# Substitutions in a minibinder against an Aha1-like domain

The target is the Activator of Hsp90 ATPase homologue 1/2-like C-terminal domain-containing protein from Agaribacter.

Target sequence: MYKFTLRGNLNAPISEVYKAFSDPERIAKWWAPGKLSVCRYVGEVAEGEQFRLVMQSDDGFQQSVEGMYNTVETNKRVSFTWRWEDTHEMTKVSVSFEPQKNQNTKFELSQNGFKYHNDMLQQQYAWLDCLEKLSSFLPNPSMTLSA

Starting minibinder: EVEIPLSVLFELFKAFRDYLKKNGLKYRDLNKKDKKELRKLLRDLLKEHGIDDSEDQELIVDFVFDFMKAAFFGDDDHEGYIPSFFRRFFDRLQ

A model of the two together, with the target as the first chain:
């Protein structure tokens, strides 16, 4: 099973960063990589609740993700399962947040359970694309990653 | 551990892709000389962005190589469940 971890810093207070992961209106702005957009999000961000995310391309082609929230702790962590529709591969995403000086937020996003290395790397790149969108919607649109 | 702006990281991905296109190469076609030239190109870009430490540069360049290797080998391996159409929407790889 393959796993990746992305660690970074967002120039925004922890409440804003957490809301980006916990408010469906915010999620719909950034949980699609590149030129894809979120056209539909269904589900409450709460422990035990299921969600469905529909992404759409410019030409109207759609692809969906289904998941369930495992952990939802305000300003601390969110975790959920992630399964592309019509596939059997289920992975788990875990995100944690830590406040930093100067109204910055350190985050750690990990995803595990990939059967194929290629799936892990494509998903990791997709999250990097999404994170760039997230940073562009925050008051100070800059982000750093830790390598 | 080194910090890098995400925008700079994406510039490195773009430079890698542009190098492949300019030279008519796929990742699997990179020889030792090509990799050496490409590493120098990426390190020079990092220097332009104020990342001067050679150990930091090596860590970041290694990350970029690992990422780009997988981004291109994934198609060739024909393994995985993630819908392959998402790759055409990764702006910096197109």
């Amino acid at each position: 099973m393959y796993k990746f971890t992305l660690r970074g810093n967002l120039n925004a207070p922890i409440s804003e960063v957490y809301k980006a992961f916990s408010d469906p209106e915010r999620i719909a702005k950034w949980w699609a990589p590149g030129k894809l957009s979120v056209c539909r999000y269904v589900g409450e961000v709460a422990e035990g609740e299921q969600f469905r995310l529909v992404m759409q391309s410019d030409d109207g082609f759609q692809q969906s993700v289904e998941g369930m929230y495992n952990t939802v702790e305000t300003n601390k962590r969110v975790s959920f399962t992630w399964r592309w529709e019509d596939t059997h591969e289920m992975t788990k995403v875990s995100v944690s947040f830590e406040p930093q000086k100067n109204q910055n937020t350190k985050f750690e996003l990990s995803q595990n359970g990939f059967k194929y290395h290629n799936d892990m790397l494509q998903q990791q790149y997709a999250w990097l694309d999404c994170l760039e969108k997230l940073s562009s919607f925050l008051p100070n649109p800059s982000m750093t990653l830790s390598a | 551990e080194v910090e890098i702006p995400l925008s700079v990281l994406f510039e490195l991905f773009k430079a890698f892709r542009d190098y492949l296109k300019k030279n008519g190469l796929k990742y699997r076609d990179l020889n030792k000389k090509d990799k050496k030239e490409l590493r120098k190109l990426l390190r020079d870009l990092l220097k332009e962005h104020g990342i001067d430490d050679s150990e930091d540069q090596e860590l970041i360049v290694d990350f970029v190589f690992d990422f780009m290797k997988a981004a291109f080998f994934g198609d060739d391996d024909h393994e995985g469940y993630i819908p392959s159409f998402f790759r055409r929407f990764f702006d910096r790889l197109q």

All structures and outcomes here are computed predictions, with no experimental confirmation.

## 1. Phe67→Tyr

With Phe67→Tyr, the binder is predicted to bind the target more readily. In the binder's third helix, Phe67 lies against the target's Gln124, Tyr125 and Leu128. Tyrosine keeps the latter two and adds a hydrogen bond to the target's Asp129, a plausible benefit of its hydroxyl. The binder's N-terminal strand also changes its pairing with the target, which may contribute. This variant becomes the running best.

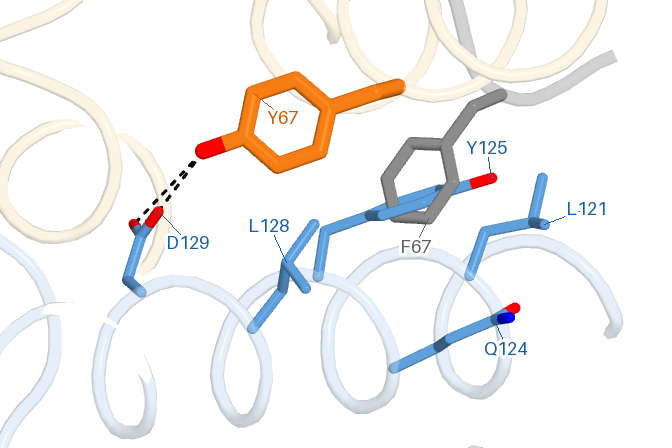
Phe67→Tyr, with the old side chain in gray, the new one in orange and target residues, including Tyr125, Leu128 and Asp129, in blue. Each close-up shows one of several predicted models, with close polar atoms joined by dashes; the text follows the consensus of the predictions, so the two can differ.

## 2. Phe10→Met and Tyr67→Ile

Consider Phe10→Met with Tyr67→Ile. Relative to the running best, predicted affinity rises. In the binder's first helix, flexible Met10 keeps the ring's contacts with the target's Leu128, Asp129 and Glu132 and also reaches Tyr125. Ile67 gives up Leu128 and the bond to Asp129, settling against the target's Leu121 and Tyr125.

The pose shifts, and the binder's strand recovers its original backbone pairing. The nonpolar side chains may now fit the target helix better, though neither substitution can be credited alone. Both are carried forward.

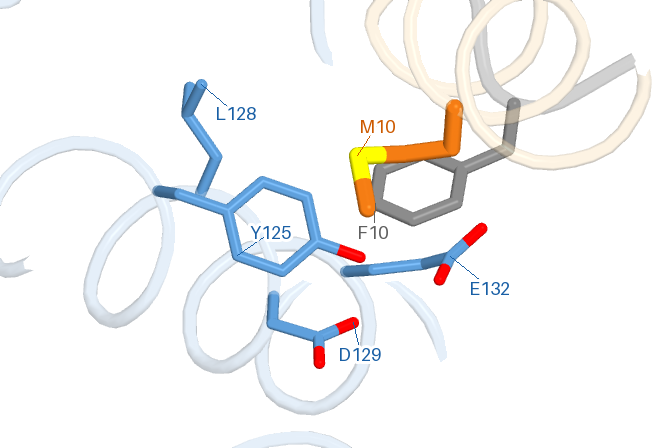
Phe10→Met beside the target's Tyr125, Leu128, Asp129 and Glu132.

## 3. Ser84→Lys

Modelled binding for Ser84→Lys is about equal to that of the running best. Neither side chain, at the start of the binder's fourth helix, makes a lasting contact with the target, so the added charge apparently has no partner. Ser84 stays.

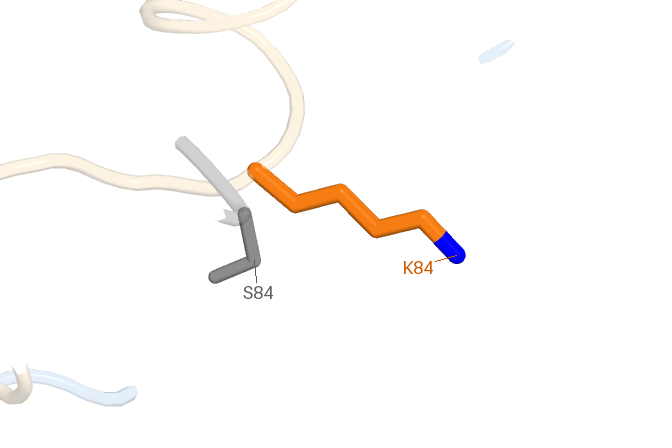
Ser84→Lys, with no target residue near enough to be drawn.

## 4. Leu9→Phe and Gly80→Phe

Carrying Leu9→Phe and Gly80→Phe, the binder is expected to bind far less readily. In the first helix, Leu9 rests on the target's Leu128, whereas the larger ring meets Leu145 instead, and the binder's Met10 loses the target's Tyr125. Loop position 80 has no persistent target contact before or after. The ring at 9 may disturb the packing, or the loop may need a small residue at 80; the pair cannot be separated, and both are dropped.

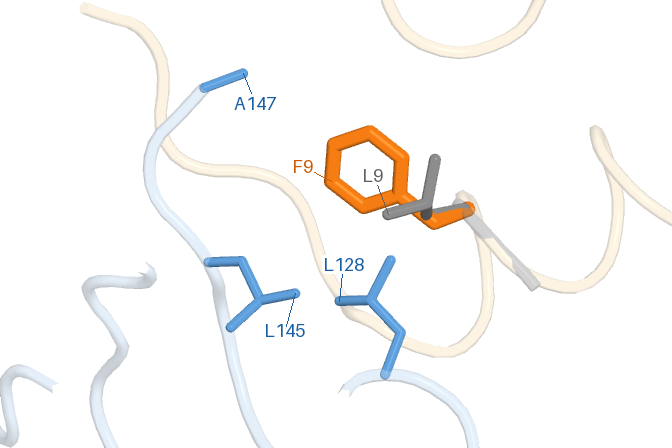
Leu9→Phe near the target's Leu128, Leu145 and Ala147.

## 5. Phe13→Leu

Phe13→Leu lowers predicted affinity sharply. From the first helix, Phe13 spans the target's Tyr125 and Leu128, while leucine reaches only Tyr125. The binder's Met10 and Phe63 also lose their contacts with Tyr125 and Leu128, respectively. I infer that the broad ring supports a whole nonpolar cluster, which leucine is too small to fill. Phe13 stays.

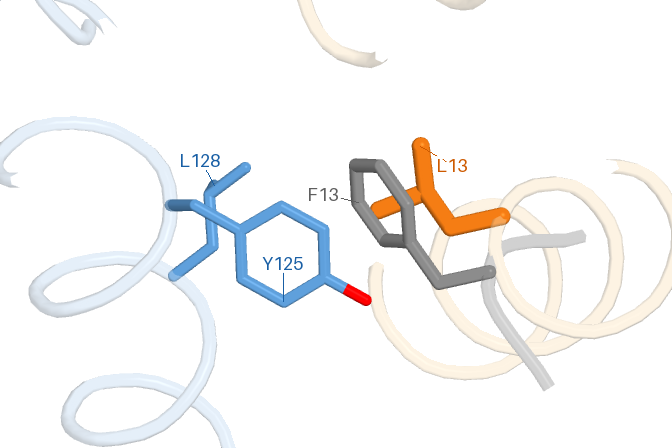
Phe13→Leu against the target's Tyr125 and Leu128.

## 6. Gly80→Ser and Phe86→Met

For Gly80→Ser with Phe86→Met, computed binding roughly matches the running best. Ser80 just grazes the target's Tyr116 and Asp119, where glycine had no regular contact. In the fourth helix, Met86 leans on the target's Trp84, whereas Phe86 leans on Gln122. Exchanging one sizeable nonpolar side chain for another may be an even trade. Neither substitution is kept.

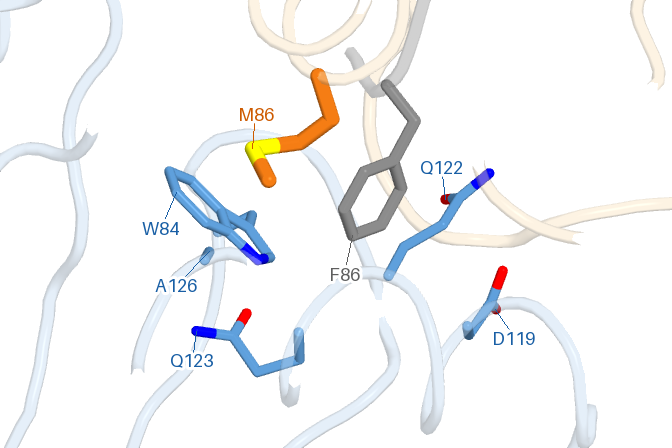
Phe86→Met among the target's Trp84, Gln122, Gln123 and Ala126.

## 7. Arg88→His

Given Arg88→His, the binder is predicted to engage the target more readily. Arg88, in the fourth helix, lies against the target's Phe61. Histidine preserves that contact and adds a hydrogen bond to the target's Ser57, so a compact polar ring seems to suit this edge of the target's sheet. The binder's Ser84 also gains hydrogen bonds to the target's Gln63 and Asp86, and its Met68 reaches the target's Tyr125. This is the new running best.

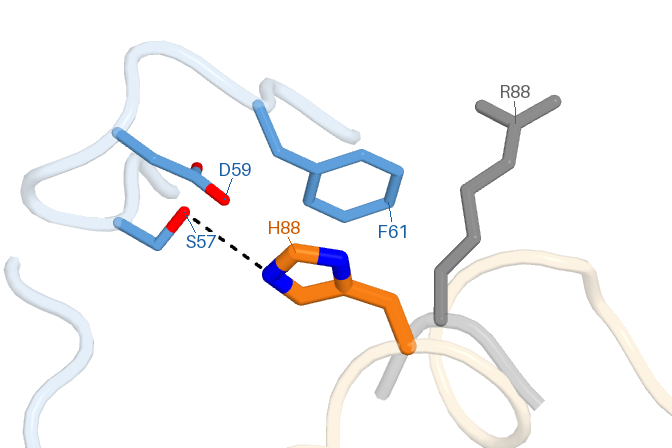
Arg88→His beside the target's Ser57, Asp59 and Phe61.

## 8. Glu1→Gly

Take Glu1→Gly: predicted affinity is essentially unchanged. The binder's first residue lies on the target's Ser146 and Ala147, and glycine only brushes Ala147. Contacts between these chain ends probably contribute little. Glu1 is retained.

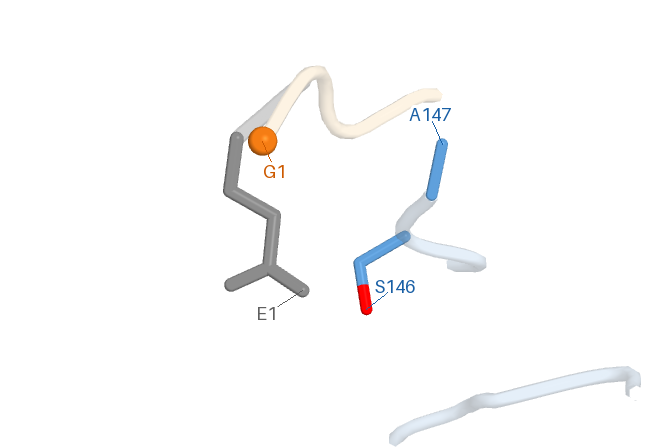
Glu1→Gly by the target's Ser146 and Ala147.

## 9. Phe86→Leu and Phe89→Val

Modelled binding for Phe86→Leu with Phe89→Val is weaker than for the running best. Phe86 now covers the target's Trp84, Gln122, Gln123 and Ala126, of which leucine keeps only Gln122. Phe89, one turn along the helix, touches the target's Pro33, Leu36 and Tyr125, and valine keeps only Leu36.

The smaller side chains probably leave this surface underfilled. The earlier tolerance of Met86 makes me suspect position 89, but no variant isolates it. Both rings stay.

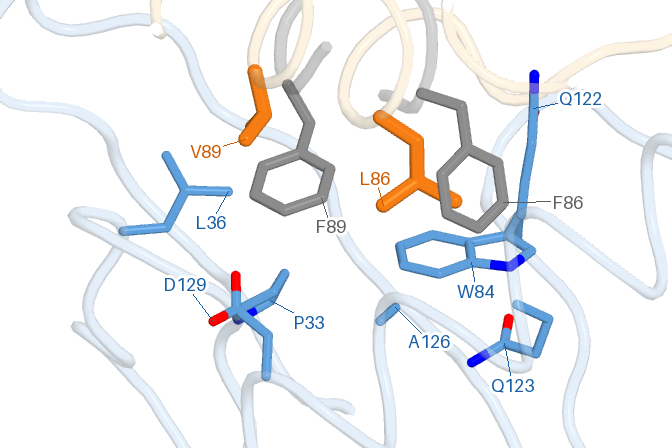
Phe86→Leu and Phe89→Val facing the target's Pro33, Leu36, Trp84 and Gln122.

## 10. Ser84→Lys

With Ser84→Lys, this time alongside His88, the binder is expected to bind much as before. Lysine loses serine's side-chain hydrogen bonds to the target's Gln63 and Asp86, but keeps the backbone bond to Asp86 and lies against that residue. The serine's bonds may be worth little, or the new contacts may offset them. The running best stands.

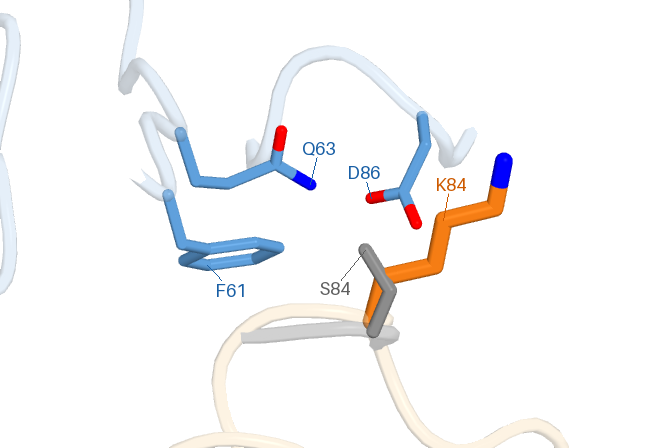
Ser84→Lys near the target's Phe61, Gln63 and Asp86.

## 11. Ala15→Ser and Tyr81→Glu

Consider Ala15→Ser with Tyr81→Glu. Predicted affinity is neither appreciably raised nor lowered. Position 15, in the first helix, stays clear of the target. In the loop, Tyr81 hydrogen-bonds to the backbone of the target's Asp86 and touches Thr87; glutamate instead meets the target's Tyr116 and makes a backbone bond to Asp119. The loop seems to have comparable ways of settling. Neither substitution is carried forward.

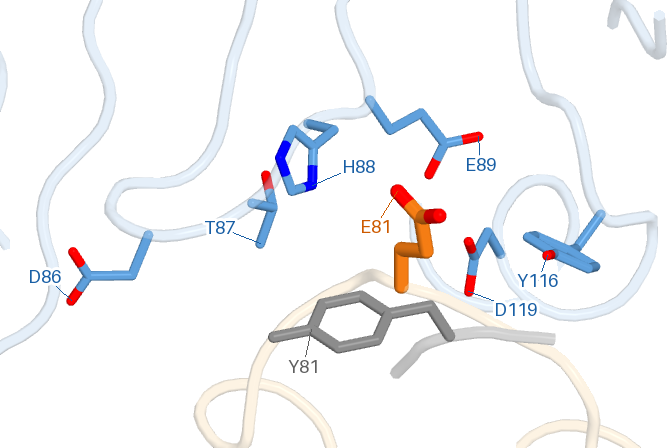
Tyr81→Glu near the target's Asp86, Thr87, Tyr116 and Asp119.

## 12. Ile82→Tyr

Computed binding for Ile82→Tyr is about level with the running best. This loop residue only skims the target's Asp119 and Gln122, and tyrosine adds an equally faint touch on Asn118. The extra bulk apparently finds nothing to fill, and Ile82 stays.

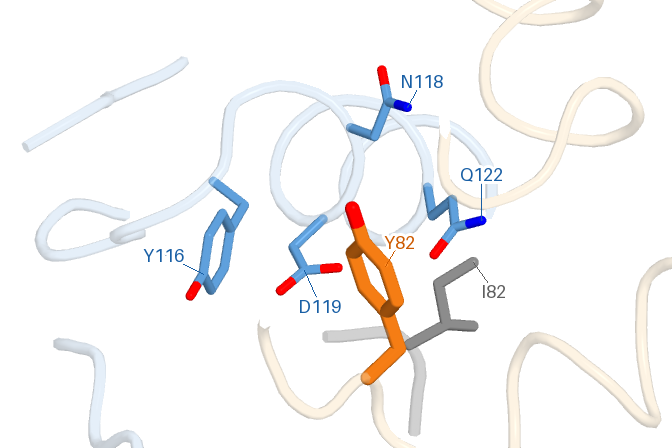
Ile82→Tyr beside the target's Asn118, Asp119 and Gln122.

## 13. Ile67→Arg

Bearing Ile67→Arg, the binder is predicted to bind less readily. Arginine trades packing on the target's Leu121 and Tyr125 for a hydrogen bond to Gln124. The binder's Val2, Ile4 and Leu6 also lose their existing backbone bonds to the target, with Val2 finding a new partner in the target's Leu145. The polar bond is probably poor compensation for uncovering a nonpolar patch. Ile67 stays.

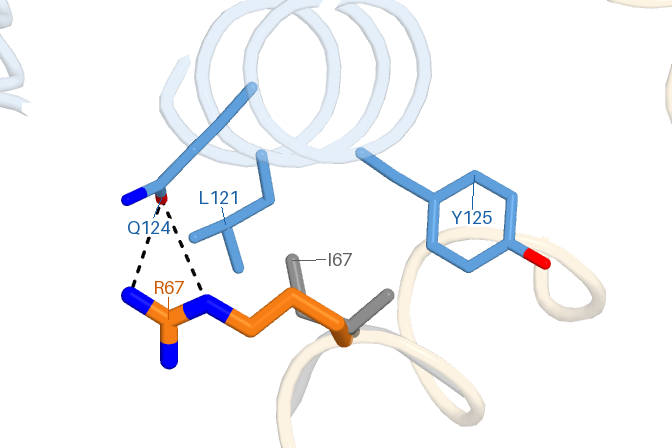
Ile67→Arg facing the target's Leu121, Gln124 and Tyr125.

## 14. Val2→Pro

Val2→Pro leaves predicted affinity about where it was. In the binder's strand, proline preserves the backbone hydrogen bond to the target's Ala147 and also rests against that residue. Proline has no amide hydrogen, so the bond presumably uses its carbonyl, which would explain the tolerance. Val2 is retained.

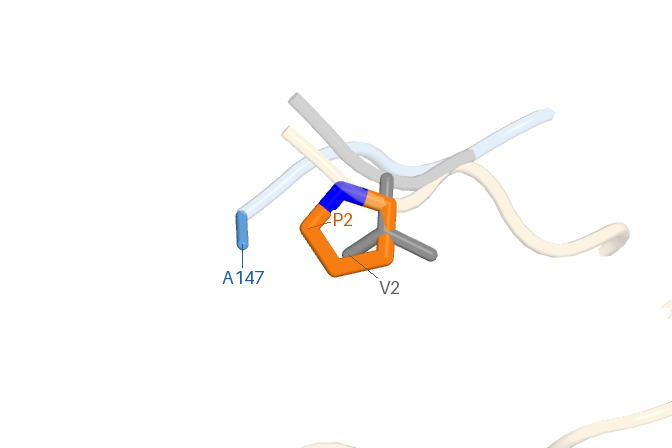
Val2→Pro next to the target's Ala147.

## 15. Ile67→Lys

Modelled binding for Ile67→Lys is far weaker than for the running best. Lysine leaves the target's Leu121 and Tyr125 and lies against Gln124, without arginine's hydrogen bond. The binder's Leu9 also loses the target's Leu128, and its Arg17 no longer bonds to Tyr125. Phenylalanine, tyrosine and isoleucine at 67 all touch Tyr125 and neither basic residue does, suggesting that this site needs uncharged bulk. Lysine is dropped.

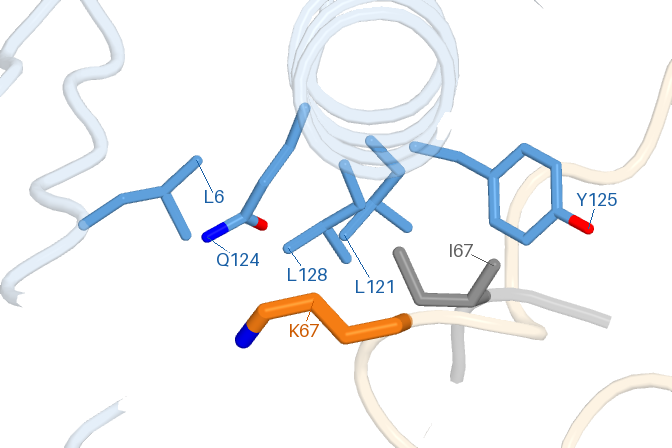
Ile67→Lys near the target's Leu121, Gln124, Tyr125 and Leu128.

## The best design and what this target wants

The best design is variant 7, which differs from the start by Phe10→Met, Phe67→Ile and Arg88→His. Its predicted binding is far stronger than the starting binder's, and its interface is modelled with confidence.

Final sequence: EVEIPLSVLMELFKAFRDYLKKNGLKYRDLNKKDKKELRKLLRDLLKEHGIDDSEDQELIVDFVFDIMKAAFFGDDDHEGYIPSFFRHFFDRLQ

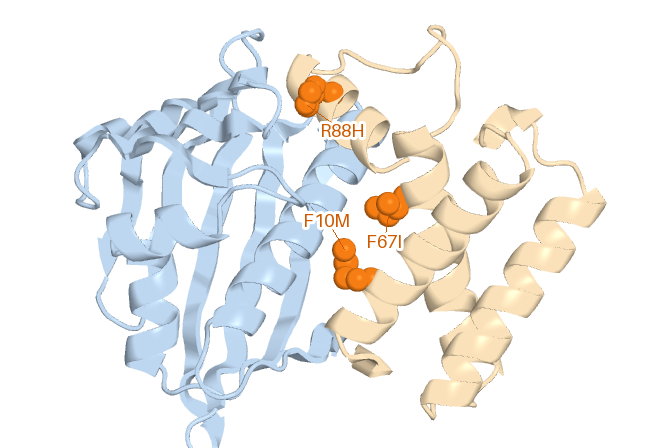
The whole final complex, with the target in pale blue, the binder in pale orange and the side chains that differ from the start as orange spheres.

The predictions favor nonpolar cover over the target helix bearing Leu121, Tyr125 and Leu128. On the binder, this means an aromatic ring at 13 and an uncharged, bulky residue at 67, with Met10 and Ile67 the best pairing tried and Leu6, Leu9 and Phe63 completing the cluster. Backbone bonds from binder positions 2, 4 and 6 attach the N-terminal segment to the target's Ala147, Leu145 and Met143.

In the binder's fourth helix, the models favor large nonpolar side chains, with Phe85, Phe86 and Phe89 covering the target's Pro33, Leu36 and Trp84. At 88 they prefer histidine to arginine, with its polar ring reaching the target's Ser57 and Phe61. Binder positions 1, 2, 15, 81, 82 and 84 tolerate the substitutions tried without a clear predicted gain.

The predictions argue against a positive charge at binder position 67, shrinking Phe13 to leucine, shrinking Phe86 and Phe89 together, and placing phenylalanine at both 9 and 80.